A binder for this site has to cover a largely nonpolar surface, made of helices and a proline-rich loop, while accommodating the tyrosine hydroxyls and charged side chains scattered across it. The target is a Zf-HC2 domain-containing protein from Myxococcales, possibly just one domain of it, and the binder is a 94-residue minibinder with three helices. All structures and binding effects described here come from computation, not from experiment.

Target sequence: MTLMTCQELIEQFLADYVDDSLELGVRARFDEHLSLCPACVDYLETYRQTIALARAAGTPAPEDPMPDPEVIEAIVSLLREQAER

Starting binder: SLSRDRFRSFLINALPKNFVRAFRKAGREAEEGGNLKALERLIRFVEALREAVEELVEEFADDPEIVEALQNFIEDLDEALEEFEEIRERLEAA

Backbone model:
């Protein structure tokens, strides 16, 4: 019944959610929060792009050029949007 | 308005820490795999991000709260780069 807060989501559970390591009940609370919070959905999308790029460092090189400028711009845009609010 | 200001400050401060955590994890994974190429790629990415954040600091120079958050991000990125250099030395020594 208790909804996960934005702070809990970002500070405690985000990395494990992306790693698919959350317990089923905690994951359900995370998903419920996302359905109610567009800002956290946007944060998750940018985080996924960033972690996917960072994790490519541990795997065979991708066939496509690395999208460093695009990922960096996405991070900067997210930070700028939060700062301007 | 206090809730909105606190929410903004939270997101700008917490967001960088999650990115830095992800970068440091990627560096440890490169070390575990002995993958110098992946580590050097990560270093270049984090260096480019650091420069972009420096430009953002200048963009928001009139907002001390935002400047502080961005400068903390830069400090955390520098610490990660120091860690990656140590890893690089270990990989090259092996």
């Amino acid at each position: 019944m208790t909804l996960m807060t934005c702070q809990e989501l970002i500070e405690q559970f985000l990395a494990d959610y992306v790693d698919d390591s959350l317990e089923l009940g905690v994951r359900a609370r995370f998903d419920e929060h996302l359905s109610l919070c567009p800002a956290c959905v946007d944060y998750l999308e940018t985080y996924r792009q960033t972690i996917a790029l960072a994790r490519a460092a541990g795997t065979p090189a991708p066939e496509d050029p690395m999208p460093d400028p695009e990922v960096i711009e996405a991070i900067v845009s997210l930070l700028r949007e939060q700062a301007e609010r | 308005s206090l809730s909105r200001d606190r929410f903004r400050s939270f997101l700008i401060n917490a967001l960088p820490k999650n990115f830095v955590r992800a970068f440091r994890k990627a560096g440890r994974e490169a070390e575990e795999g002995g993958n110098l190429k992946a580590l050097e790629r990560l270093i270049r990415f984090v260096e480019a991000l650091r420069e972009a954040v420096e430009e953002l600091v200048e963009e928001f120079a009139d907002d001390p709260e935002i400047v502080e958050a961005l400068q903390n991000f830069i400090e955390d990125l520098d610490e990660a780069l120091e860690e990656f250099e140590e890893i690089r030395e270990r990989l090259e020594a092996a």

Each step makes replacements in the template, the best binder so far, and is compared with it.

## Step 1: Positions 7, 8 and 41

Phe7Val, Arg8Phe and Arg41Gln together leave computed binding about level. The smaller Val7 keeps target Cys6 but loses Ala39, and Phe8 gives up arginine's hydrogen bonds to the target backbone at Ala83 and Arg85. Position 41 only skims the target's loop either way. Despite these losses the ranking holds, and the template stays.

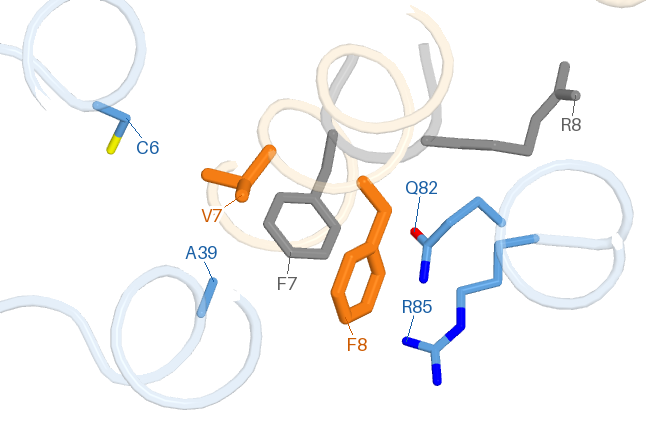
Arg8Phe and Phe7Val near target Cys6, Ala39, Gln82 and Arg85, with old side chains gray, new ones orange and target residues blue. The close-ups each come from a single predicted structure, whose polar contacts are dashed; the text counts only contacts that most of the models share.

## Step 2: Positions 12 and 60

With Ile12Phe and Phe60Gln, the ranking hardly moves. The ring at 12 extends contact from target Leu79 to Gln82 and Ala83, while Gln60 largely withdraws from target Arg80, Ala83 and Glu84. Gain and loss may cancel. Neither replacement is kept.

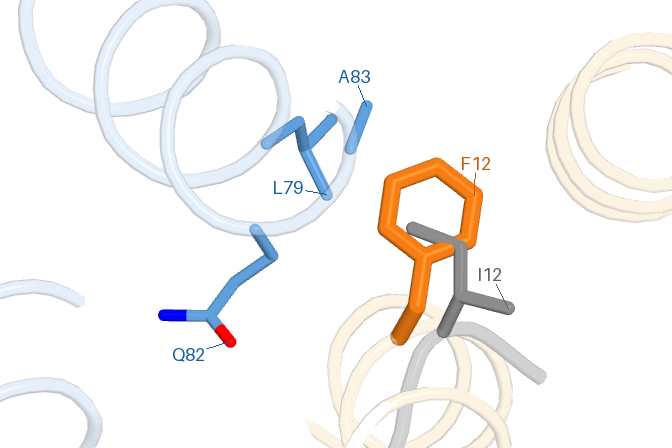
Ile12Phe beside target Leu79, Gln82 and Ala83.

## Step 3: Positions 25 and 42

Lys25Asn and Leu42Gln are predicted to strengthen binding, and both enter the template. Asn25 gives up a salt bridge to target Asp19 but also removes a positive charge near target Arg55. Gln42, like the leucine, only grazes target Ala57. Relief of repulsion may help, though this pair cannot separate the contributions.

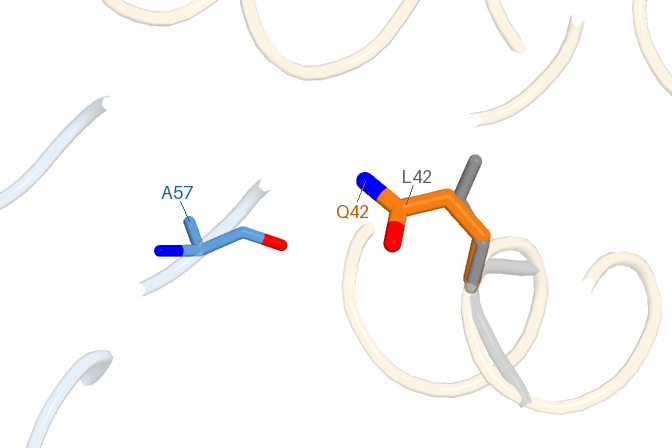
Leu42Gln near target Ala57.

## Step 4: Positions 2, 23 and 60

Leu2Glu, Phe23Asp and Phe60Leu rank far worse and are discarded. The original residues met target Cys6, Ala57 and the Arg80 region, respectively, but the variant has no reliable modelled placement. Putting carboxylates at two hydrophobic contacts is a plausible cause, since charges are costly to strip of water.

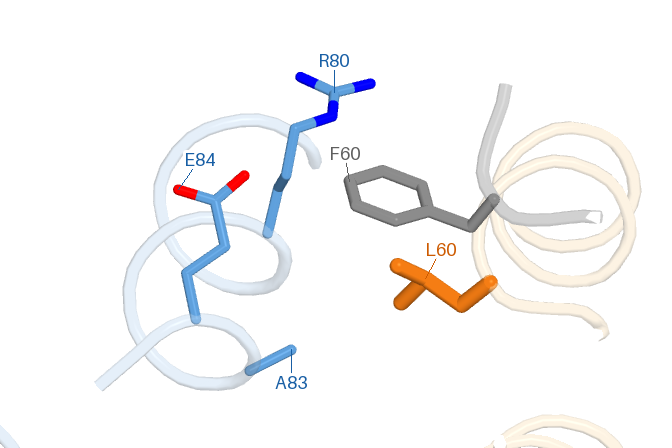
Phe60Leu with target Arg80, Ala83 and Glu84.

## Step 5: Positions 22, 41 and 60

Computed binding goes up with Ala22Leu, Arg41Tyr and Phe60Met. Alanine at 22 reached only target Ala54, whereas leucine also covers Thr50 and Ile51. Tyr41 trades a hydrogen bond to the backbone of target Asp64 for broader contact along the loop, including Pro60, Pro65 and Pro67; aromatic rings often sit well against proline. Met60 retains only target Arg80. All three are carried forward.

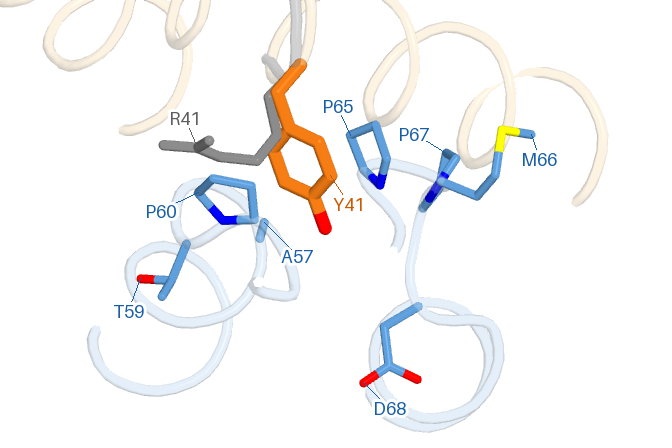
Arg41Tyr along the target loop containing Pro60, Pro65 and Pro67.

## Step 6: Position 22

Leu22Gly is predicted to weaken binding, so leucine stays. Glycine leaves target Thr50 and Ile51 and scarcely reaches Ala54. This single replacement suggests that filling the patch matters, although glycine may also loosen the binder's first helix.

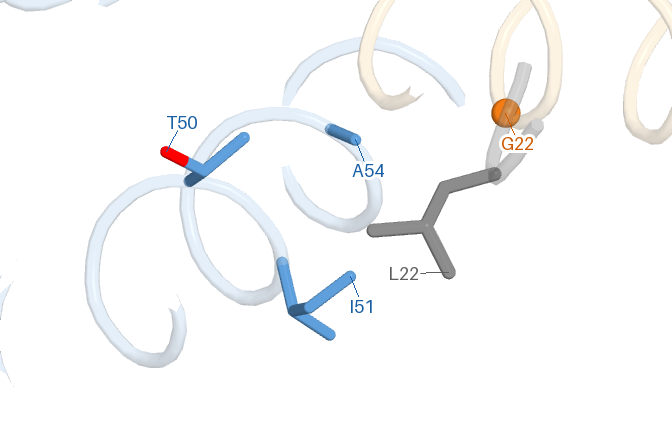
Leu22Gly opposite target Thr50, Ile51 and Ala54.

## Step 7: Positions 10, 15 and 22

The calculation strongly disfavors Phe10Leu, Leu15Met and Leu22Lys. Leu10 keeps the same target partners. Met15 preserves its backbone hydrogen bond to target Tyr43 but loses Thr46 and Thr50, and Lys22 holds only target Ile51. Thinner nonpolar cover around Thr50 may explain the drop. The template is unchanged.

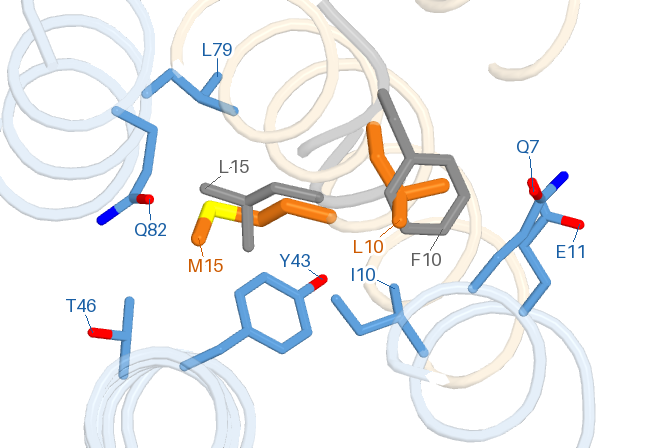
Leu15Met and Phe10Leu with target residues including Ile10, Tyr43, Thr46 and Leu79.

## Step 8: Position 59

Glu59Tyr sends computed binding sharply down and is dropped. Tyrosine lies against target Arg80 and hydrogen-bonds to Glu84, but cannot replace glutamate's salt bridge to Arg80. The binder shifts, and its distant Phe7 leaves target Cys6 and Ala39. The charge pair may help hold the whole binder in register.

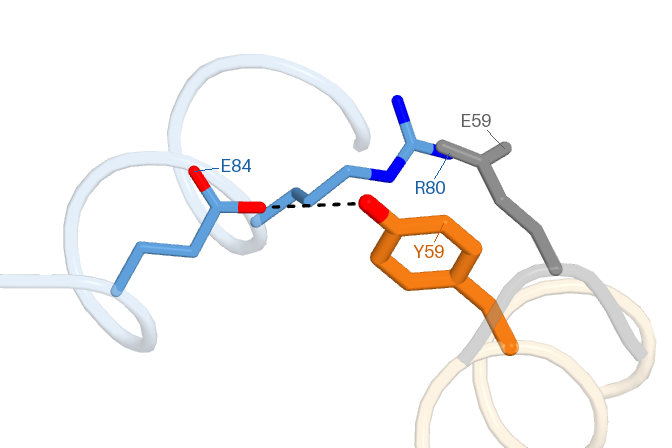
Glu59Tyr beside target Arg80 and Glu84.

## Step 9: Position 11

Leu11Met ranks worse, and leucine remains. Methionine keeps target Tyr43 and adds Gln82, but binder Asn18 loses its hydrogen bond to Tyr43 and binder Phe10 leaves target Glu11. The longer side chain may disturb its neighbors more than its extra reach repays.

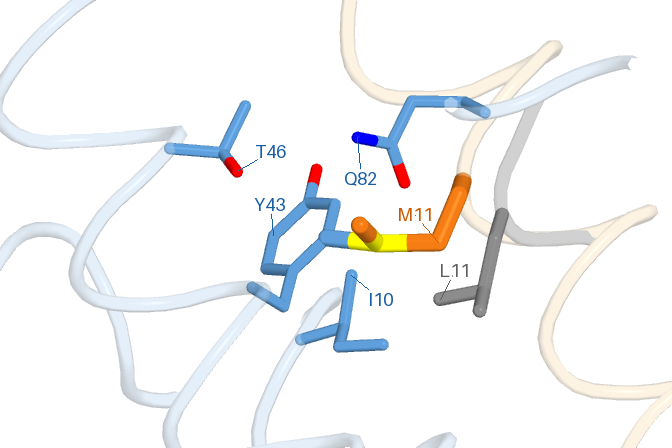
Leu11Met among target Ile10, Tyr43, Thr46 and Gln82.

## Step 10: Position 42

With Gln42Leu, the design is predicted to bind much more weakly. Glutamine only brushes target Ala57 and Gly58, and leucine has no lasting contact, so direct contacts explain little. Elsewhere, binder Leu15 loses target Thr46 and Thr50. This reversal suggests that glutamine contributed in step 3, and it stays.

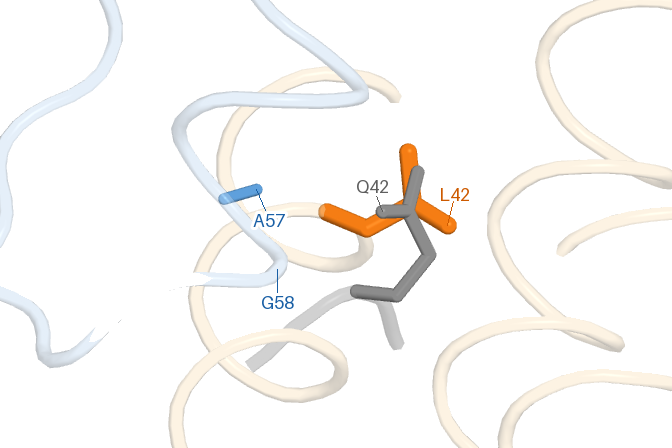
Gln42Leu near target Ala57 and Gly58.

## Step 11: Position 8

Arg8Gly is disfavored by the calculation and not kept. It removes the hydrogen bond to the backbone of target Ala83, leaving only faint contact with Gln82 and Arg85. Since phenylalanine lost that bond without a net penalty in step 1, albeit alongside other replacements, lost bulk or helix stability may matter too.

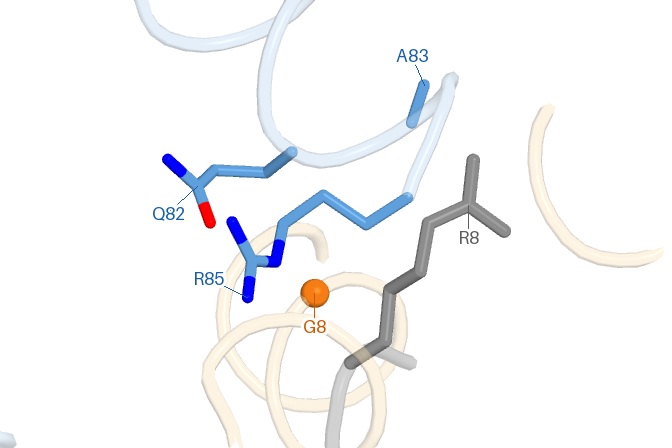
Arg8Gly near target Gln82, Ala83 and Arg85.

## Step 12: Positions 7, 19 and 49

Phe7Leu, Phe19Met and Leu49Phe rank far below the template, which stands. The binder shifts, carrying residue 7 from target Cys6 and Ala39 over to Leu79, Gln82 and Ala83. Met19 loses target Leu53 and Leu78 while gaining Ala54, and Phe49 still meets target Ile75. Reshaping several hydrophobic contacts at once probably spoils the fit.

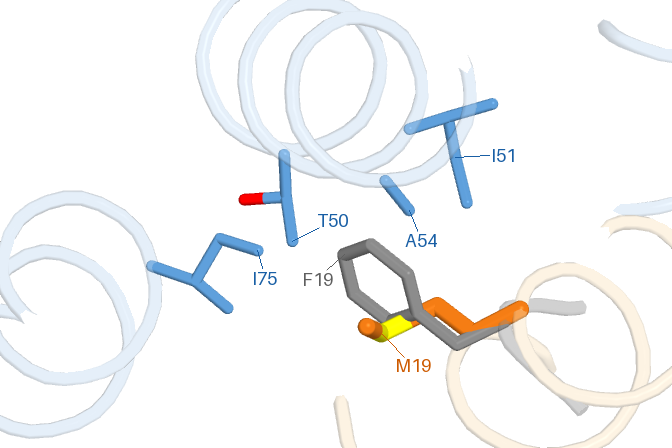
Phe19Met with target Thr50, Ile51, Ala54 and Ile75.

## Step 13: Positions 14, 45 and 48

Computed binding falls steeply with Ala14Gly, Phe45Tyr and Ala48Val, and none is kept. No dependable complex emerges to explain why. Phe45 sat among target Ala57, Pro67, Val71, Ile72 and Ile75, where a hydroxyl could lack a partner. Valine might crowd target Pro67, which Ala48 touched, and both valine and glycine form helices less readily than alanine.

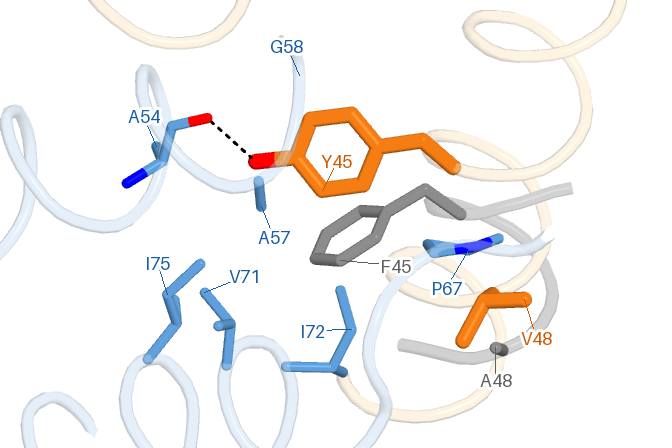
Phe45Tyr and Ala48Val by target Ala57, Pro67, Val71, Ile72 and Ile75.

## Step 14: Positions 11, 12 and 18

Leu11Gly, Ile12Leu and Asn18Met make little difference to predicted binding. Gly11 exchanges contact with target Tyr43 for a backbone hydrogen bond to Gln82, and Leu12 adds target Leu79. Met18 loses the hydrogen bond to target Tyr43 but spreads onto Thr50 and Ile51, perhaps compensating with nonpolar contact. The template carries on without them.

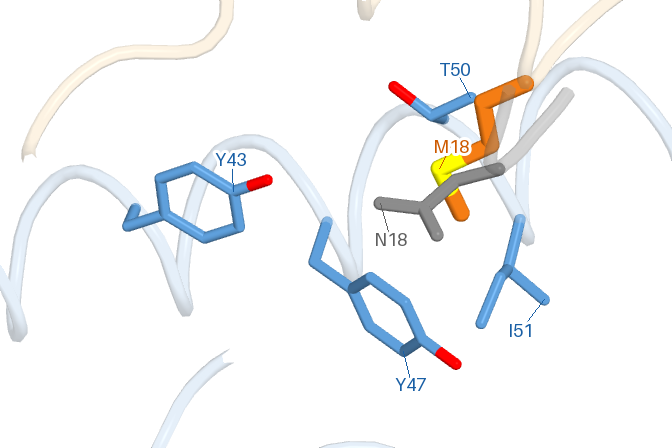
Asn18Met among target Tyr43, Tyr47, Thr50 and Ile51.

## Step 15: Position 14

Ala14Glu is favored by the calculation and joins the template. Alanine only skimmed target Ile10 and Tyr43, and glutamate puts a negative charge near target Glu11, which would ordinarily repel. The contacts do not account for this gain.

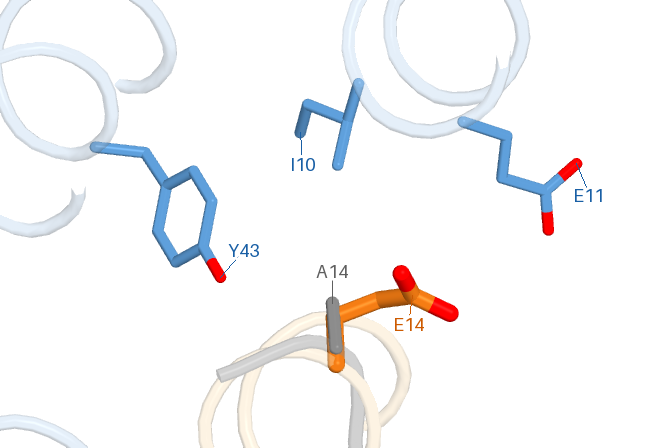
Ala14Glu near target Ile10, Glu11 and Tyr43.

## Step 16: Positions 2, 9, 12 and 45

Leu2Met, Ser9Ile, Ile12Leu and Phe45Ala give a design predicted to bind more tightly, and all four are kept. Met2 grazes target Gln7, Ile9 has no stable target partner, and Leu12 adds target Gln82. Ala45 retains only target Ala57, while binder Ala48 now reaches target Ile72. Removing the ring may let the helix settle closer, but no replacement can be credited individually.

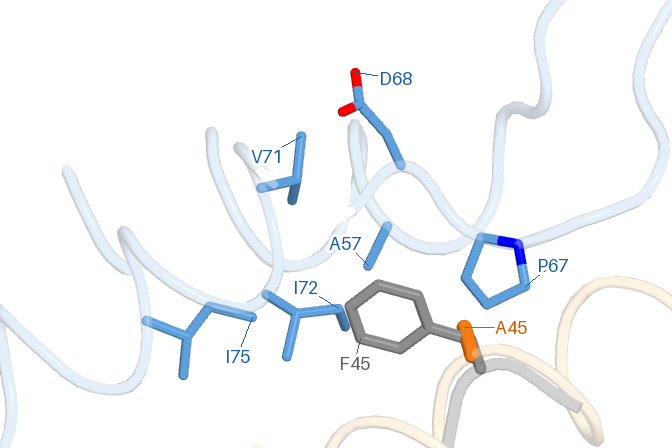
Phe45Ala with target Ala57, Pro67, Val71, Ile72 and Ile75.

## Step 17: Position 48

Ala48Arg ranks about the same, so alanine stays. Both residues contact target Pro67 and Ile72. Arginine's hydrocarbon stem can probably serve as the methyl group did, with its charge finding no target partner.

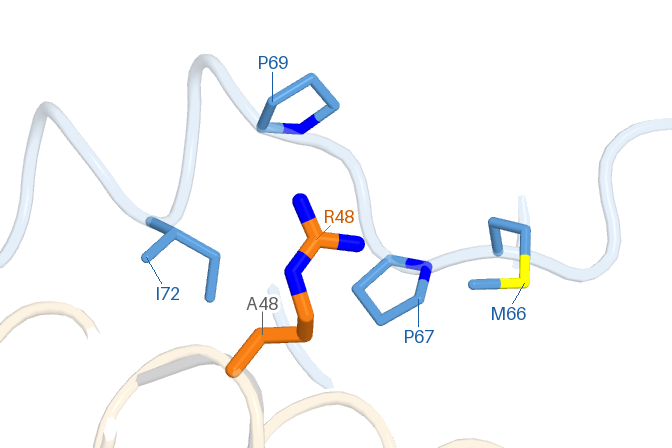
Ala48Arg beside target Pro67 and Ile72.

## Step 18: Positions 8 and 46

Arg8Lys and Val46Tyr are predicted to weaken binding greatly and are set aside. Lysine keeps the hydrogen bond to the backbone of target Ala83 but loses arginine's close fit against Ala83 and Arg85. Neither residue at 46 holds the target, so tyrosine could act indirectly, by crowding the binder's helices. Binder Phe19 and Leu22 also lose contacts.

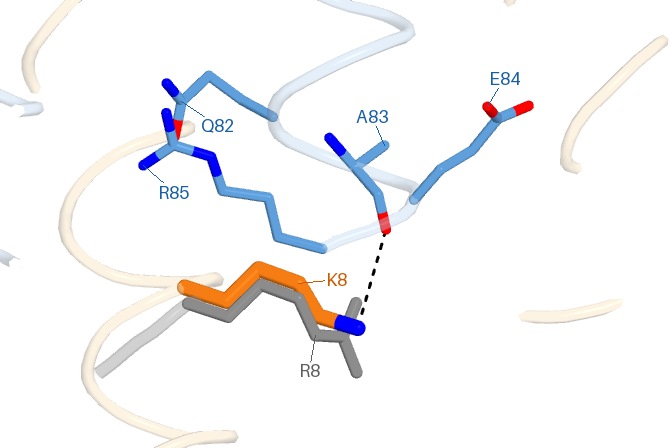
Arg8Lys near target Gln82, Ala83, Glu84 and Arg85.

## What this target wants

The best design comes from step 16 and ranks far above the start, with a confidently modelled interface.

Final binder: SMSRDRFRIFLLNELPKNFVRLFRNAGREAEEGGNLKALEYQIRAVEALREAVEELVEEMADDPEIVEALQNFIEDLDEALEEFEEIRERLEAA

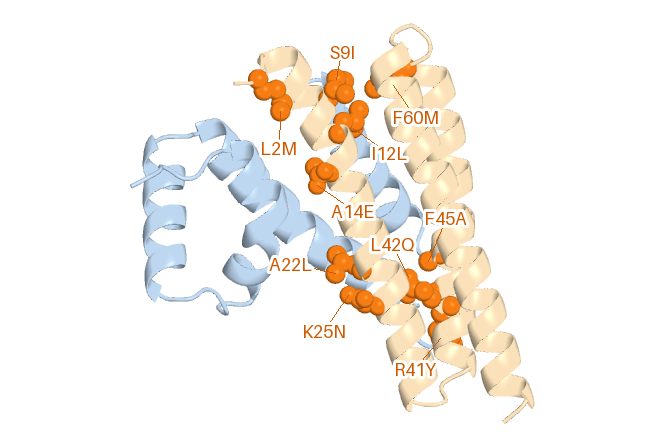
The final complex, with the target pale blue, the binder pale orange and side chains that differ from the start as orange spheres.

The predictions favor a nonpolar stripe on the binder's first helix. Phe7 and Phe10 cover the region around target Ile10, Leu11 meets Tyr43, and Leu15, Phe19 and Leu22 span the surface from target Thr50 and Ala54 to Leu78 and Leu79. On the second helix, Tyr41 lies along the target's prolines, while Leu49 and Leu56 cover target Ile72, Ile75, Val76 and Leu79. A large ring at binder position 45 appears dispensable.

Among polar binder residues, the calculation favors Glu59 paired with target Arg80 and Arg8 against the target's C-terminal end. It also prefers Gln42 and Glu14, for reasons the contacts leave unclear.

The predictions argue against glycine at 8 or 22, methionine at 11, leucine at 42 and tyrosine at 59. Charges at 22 or 23 and a hydroxyl at 45 also merit caution, although these appear only alongside other replacements.